# Designing a minibinder for Barrier-to-autointegration factor

Target, Barrier-to-autointegration factor: MTTSQKHRDFVAEPMGEKPVGSLAGIGEVLGKKLEDKGFDKAYVVLGQFLVLKKDEDLFREWLKDTCGANAKQSRDCFGCLREWCDAFL

Starting binder: MEELVRRLKRIADRIIDILRELDLDGEELRRYLHTHPDARREVDRLLNDAEDLLAELRRQMNEGTSERIKSAFILYDHFFTRLRALVDMPNQ

All structures and binding effects here are computed rather than measured, and may be mistaken.

## Helix 4 and the target's hydrophobic surface

Problem: Binder K9, in helix 1, touches target L89. In helix 4, E67 meets target P14 and F79 covers target L50 and V51. What do K9A, E67D and F79L do together?

Solution: Predicted binding is greatly reduced, and no reliable pose emerges. All three side chains shrink and may lose their reach, but none can be blamed individually.

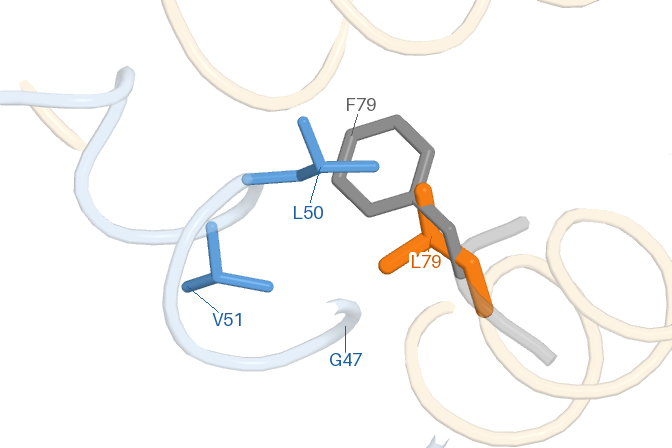
F79L, with the old side chain gray, the new one orange, and target G47, L50 and V51 blue. Each close-up shows one of several predicted models, with close polar atoms joined by dashes; only those that persist from model to model count as bonds in the text.

Problem: Binder Y76, in helix 4, rests against target L89. How does Y76I fare?

Solution: It ranks far worse and cannot be placed reliably on the target. A shorter, branched side chain probably cannot replace the ring's broad surface.

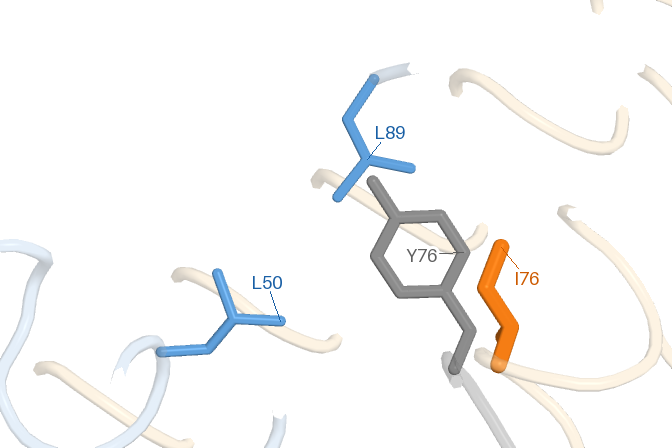
Y76I beside target L50 and L89.

Problem: Binder S71, also in helix 4, hydrogen-bonds to the target's G16 backbone and touches its W84. What follows from S71D?

Solution: The predicted loss is large. Aspartate keeps both partners and adds target P14 and a bond to the M15 backbone, but its neighbours lose contacts with target P14, F88 and E17. The site may accommodate the extra bulk and charge poorly.

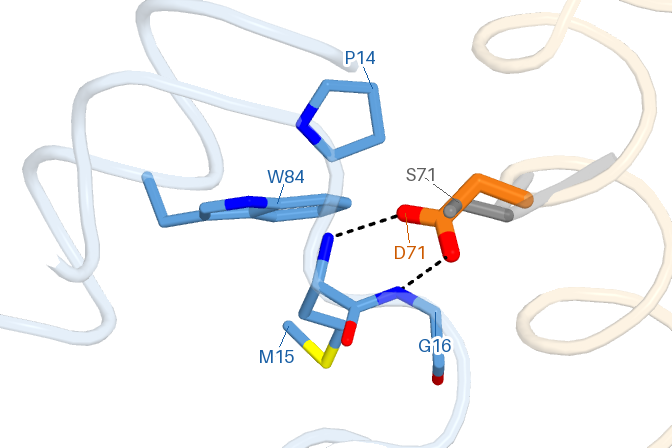
S71D among target P14, M15, G16 and W84.

Problem: One turn along, binder I74 contacts target E17 and Y43. What does I74L change?

Solution: Predicted affinity rises, making this the best design so far. Leucine touches only target Y43, and binder R82 loses its packing against target Q48, so contacts do not explain the gain. Leucine's greater preference for helices may contribute.

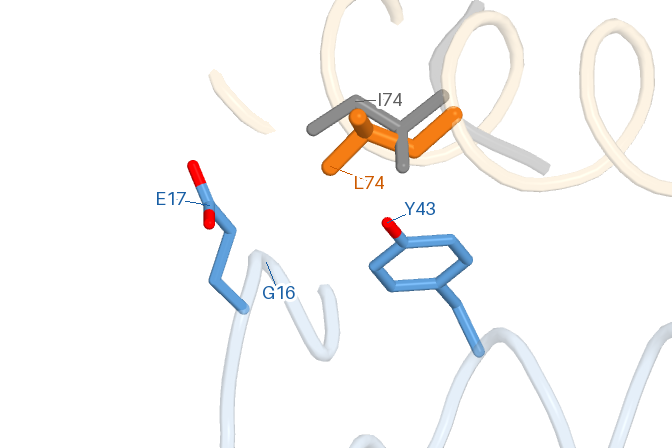
I74L near target G16, E17 and Y43.

Problem: Binder G26, in helix 2, has no lasting partner. L75 touches target L46, L50 and L89, and F79 touches target L50 and V51. How do G26P, L75V and F79Y perform?

Solution: The combination outperforms in silico and joins I74L in the best design so far. Proline reaches target V51 and L52, valine meets target Y43 and L46, and tyrosine keeps the old ring's partners. The binder's L24 backbone gains a hydrogen bond to target K53, while binder I16 leaves target L50. The broader footprint may help, though no substitution is isolated.

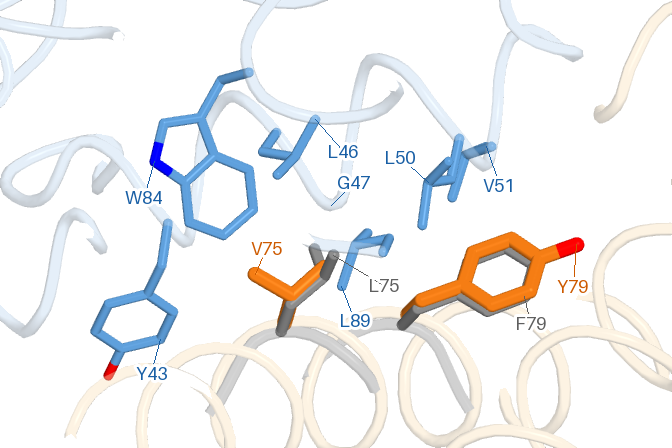
L75V and F79Y with target residues including Y43, L46, L50 and V51.

## Around target K53 and F88

Problem: In binder helix 1, I16 touches target K53 and K54, and R20 hydrogen-bonds to that K53's backbone. Binder V75 meets target Y43 and L46. What happens with I16M, R20E and V75A?

Solution: Predicted affinity falls sharply. Methionine adds target L50 and glutamate forms a salt bridge with target K53, but both hydrogen bonds to that lysine disappear. Alanine retains only target L46, and binder R82 leaves target V51. These losses seem to outweigh the new charge pair.

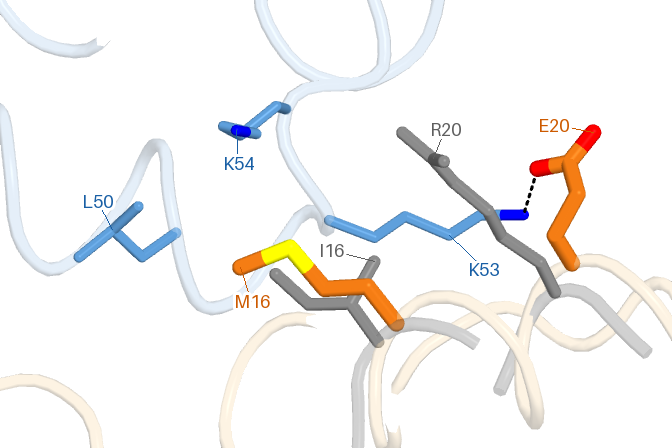
I16M and R20E beside target L50, K53 and K54.

Problem: Binder R68, in helix 4, lies against target F88 and hydrogen-bonds to its backbone. How does R68K compare?

Solution: Predicted binding is essentially unchanged, and arginine stays. Lysine keeps the packing without the hydrogen bond, suggesting that this bond contributes little.

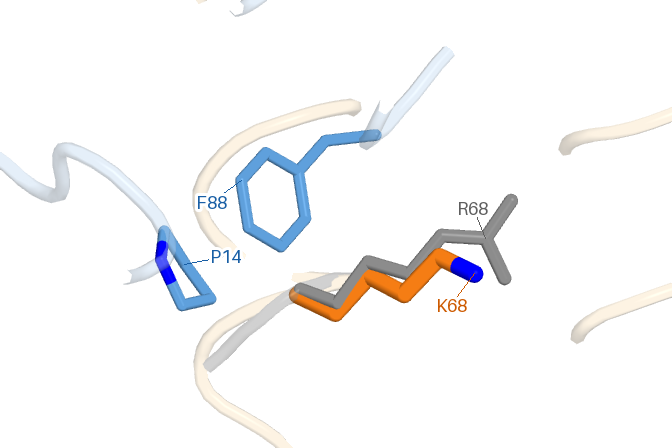
R68K near target P14 and F88.

Problem: Binder L19, in helix 1, touches target K53. In the following loop, L24 bonds to that lysine through its own backbone, and D25 grazes target K53 and L58. What comes of L19Q, L24H and D25E?

Solution: The design ranks about level and is not kept. Glutamine retains target K53 and bonds to the target's V51 backbone, histidine only brushes target K53 and L58, and glutamate finds no lasting partner. The new hydrogen bond may offset the one lost from the loop.

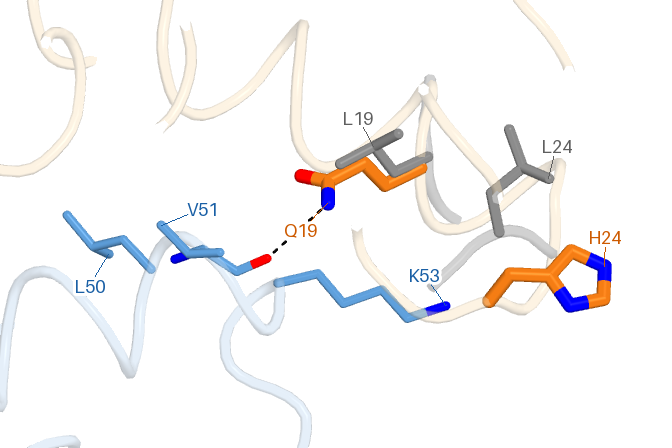
L19Q and L24H with target L50, V51 and K53.

## Around target L50 and V51

Problem: Binder L19 and R20 engage target K53, while Y79 covers target L50 and V51. Where do L19F, R20Y and Y79Q rank?

Solution: They rank far worse. Phenylalanine makes no stable contact, tyrosine touches target K53 without the backbone bond, and glutamine merely skims target G47, L50 and V51. Lost hydrophobic cover and hydrogen bonds plausibly outweigh a new salt bridge between binder D17 and target K53.

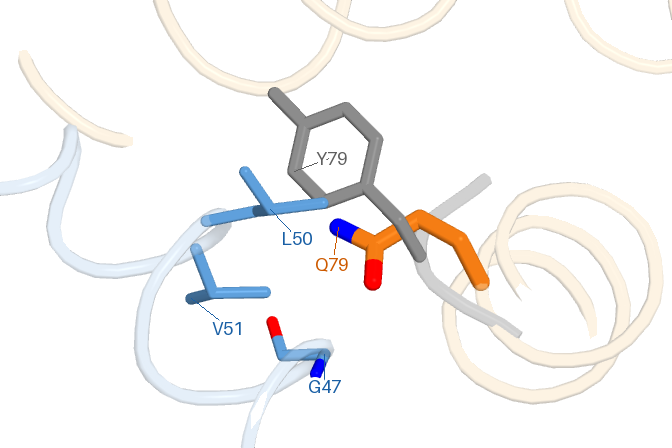
Y79Q over target G47, L50 and V51.

Problem: Binder L19 touches target K53, Y76 now meets target L50 and L89, and Y79 covers target L50 and V51. What is the effect of L19M, Y76F and Y79F?

Solution: Predicted affinity holds steady, and the best design so far stands. These positions keep their partners, except that F76 loses target L50, which binder I16 picks up. The rings appear to matter more than their hydroxyls.

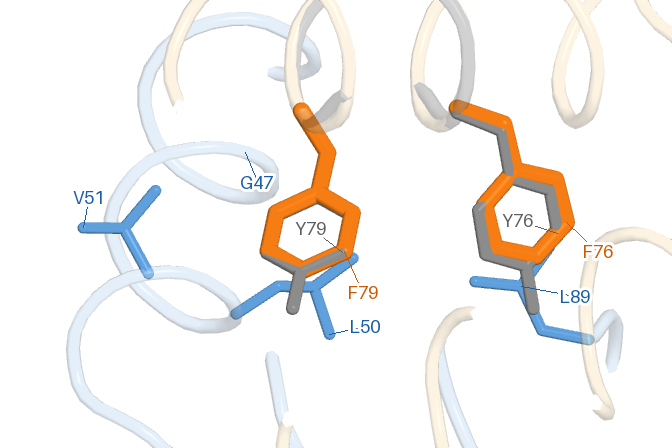
Y79F and Y76F with target G47, L50, V51 and L89.

Problem: Binder K9 touches target L89, which A72 in helix 4 only grazes, and Y79 sits on target L50 and V51. How do K9R, A72Y and Y79W fare?

Solution: They underperform badly in silico. The pose moves: arginine loses its contact, tyrosine reaches target L50 and L89, and tryptophan keeps only target V51. Binder I16 and L19 leave target K53, although binder D13 gains a salt bridge there. The larger rings may push the binder out of position.

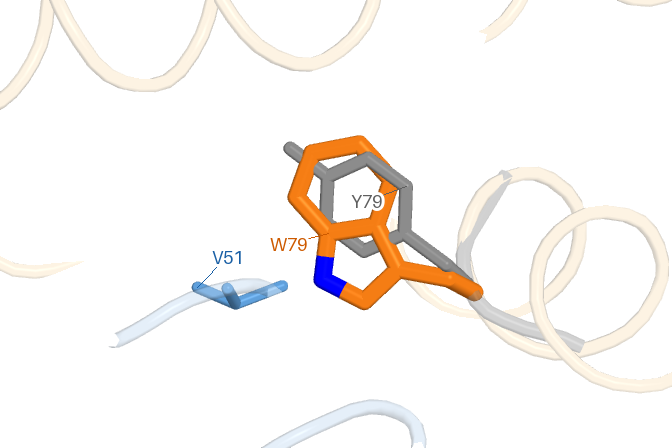
Y79W beside target V51, with the old binder laid onto the new pose.

## The target's loops and the helix bearing Q48

Problem: Binder S71 bonds to the target's G16 backbone beside its W84. What does S71Y do?

Solution: Predicted binding is strongly reduced. Tyrosine contacts target P14, W84 and F88, bonding to the backbone of F88 instead of G16. Binder E67, R68 and V75 each lose a packing contact, which suggests crowding by the ring.

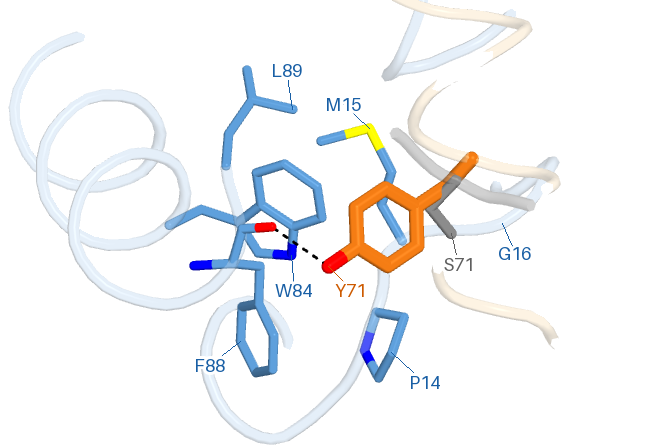
S71Y among target residues including P14, G16, W84 and F88.

Problem: Binder I16 rests on target K53 and K54, while R20 and the L24 backbone hydrogen-bond to target K53. What follows from I16Q, R20T and L24D?

Solution: The result is a predicted loss. Glutamine keeps target K53 and bonds to the target's L50 backbone, threonine hardly reaches target K53, and aspartate meets target L52. New bonds from the binder's L19 and L22 backbones to target K53 apparently do not repay the packing lost at binder positions 16, 19 and 26.

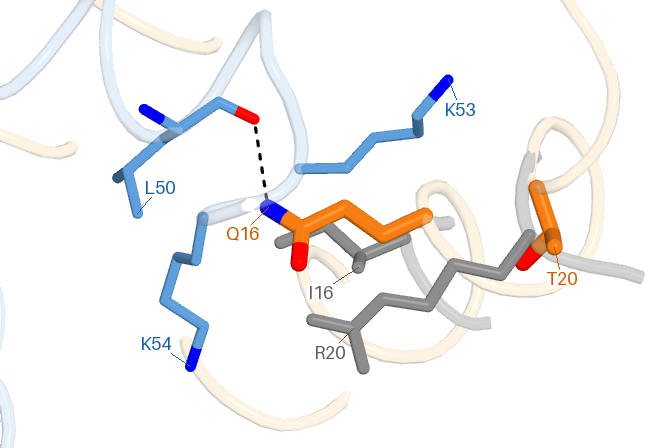
I16Q and R20T near target L50, K53 and K54.

Problem: Binder R82, in helix 4, hydrogen-bonds to target Q48 and touches target V51. How does R82T compare?

Solution: It ranks about the same and is not carried forward. Threonine keeps only the contact with target V51, so the hydrogen bond seems dispensable.

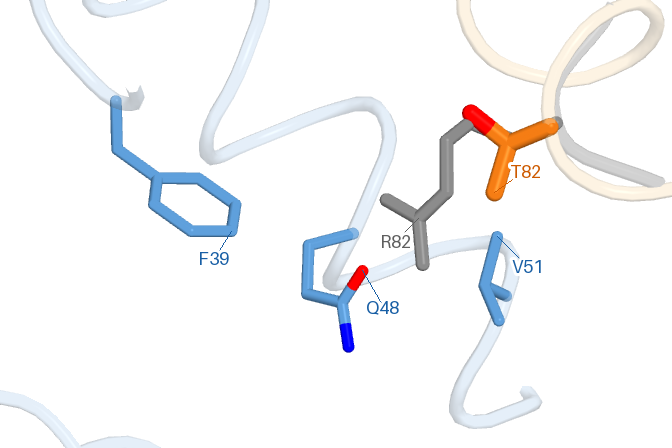
R82T with target F39, Q48 and V51.

Problem: Binder I16 touches target K53 and K54, Y76 meets target L50 and L89, and L86, late in helix 4, brushes target V51. What happens with I16W, Y76I and L86W?

Solution: Predicted affinity falls steeply, leaving no trustworthy pose. Y76I alone does the same to the starting binder and may suffice here, so the tryptophans cannot be judged separately.

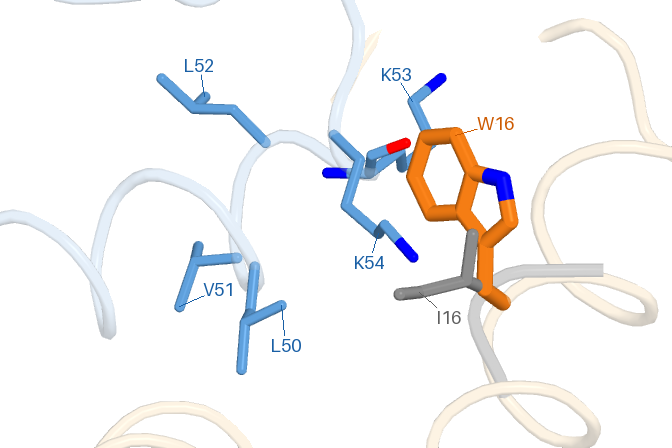
I16W near target L50, K53 and K54, with the variant laid onto the earlier design's pose.

Problem: Binder S71 touches target W84 and bonds to the target's G16 backbone. Where does S71M rank?

Solution: It ranks far worse. Methionine lies against target M15, G16 and W84 without a hydrogen bond, and binder E67, V75 and Y76 each lose a contact. Its length probably disturbs the seating of helix 4.

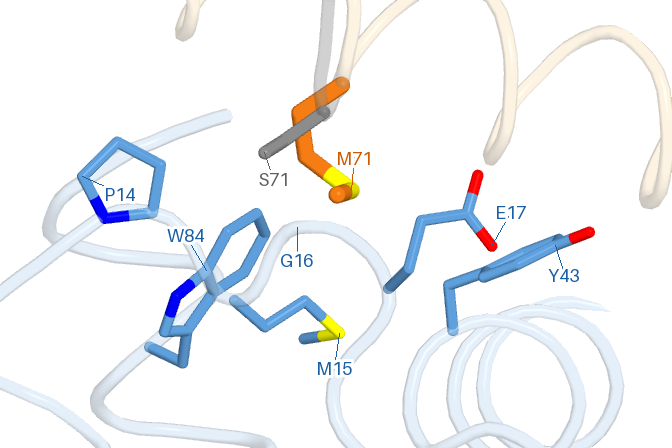
S71M among target residues including M15, G16 and W84.

## Along helix 4 and its edges

Problem: Binder D88, near the end of helix 4, has no regular target partner. What does D88N change?

Solution: Predicted binding is about unchanged, and aspartate stays. Asparagine finds no partner either, so the charge here probably matters little.

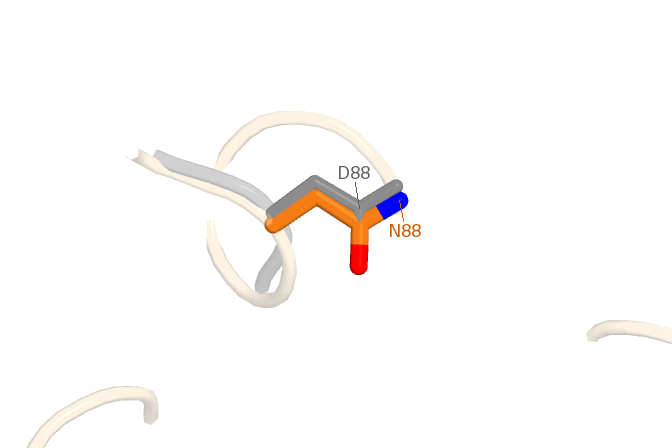
D88N, with no target residue close enough to be drawn.

Problem: Binder D25 grazes target K53 and L58, L74 touches target Y43, and R82 engages target Q48 and V51. How do D25V, L74I and R82L perform?

Solution: There is no clear predicted gain or loss, so none is kept. Valine meets target L58, isoleucine keeps target Y43, and leucine covers target G47 and V51. Since leucine at 74 ranks better in the starting binder, the added packing may mask a cost of restoring isoleucine.

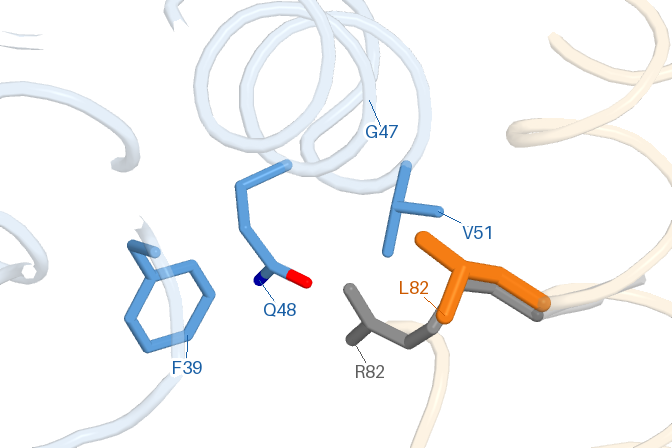
R82L beside target F39, G47, Q48 and V51.

Problem: Binder S71 sits against target W84, bonded to the target's G16 backbone. What comes of S71L?

Solution: It underperforms severely in silico and yields no dependable pose. Leucine is bulkier and lacks a hydroxyl, and as with aspartate, tyrosine and methionine, size is a likely obstacle.

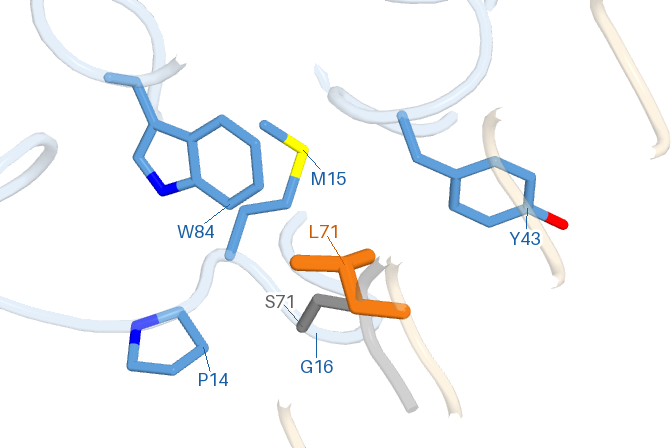
S71L with target P14, M15, G16, Y43 and W84.

## The whole interface

The best design overall carries G26P, I74L, L75V and F79Y, and ranks far better than the start in predicted binding.

Final binder: MEELVRRLKRIADRIIDILRELDLDPEELRRYLHTHPDARREVDRLLNDAEDLLAELRRQMNEGTSERIKSAFLVYDHYFTRLRALVDMPNQ

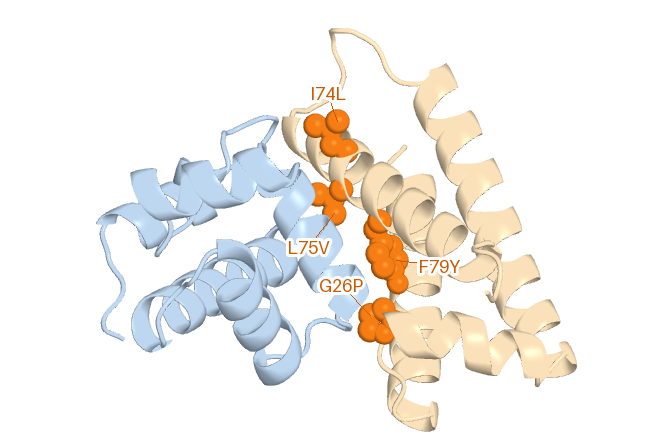
The final complex, with the target pale blue, the binder pale orange and side chains that differ from the start as orange spheres.

The predictions favor a helix 4 that fits closely against the target. At binder position 71 they favor serine, small and able to bond to the target's G16 backbone. They favor leucine at 74 against target Y43, and tyrosine or phenylalanine at 76 and 79 over target L50, V51 and L89. Valine at 75 and proline at 26 are supported only as part of a combination.

Around target K53 and K54, the favored arrangement keeps binder I16 for packing and R20 for a backbone hydrogen bond, though neither is varied alone. Binder positions 68, 82 and 88 tolerate the substitutions tried.

The predictions argue against larger residues at 71, removing the ring at 76, and combinations that put leucine, glutamine or tryptophan at 79. New salt bridges or hydrogen bonds bring no predicted gain in designs that give up existing packing.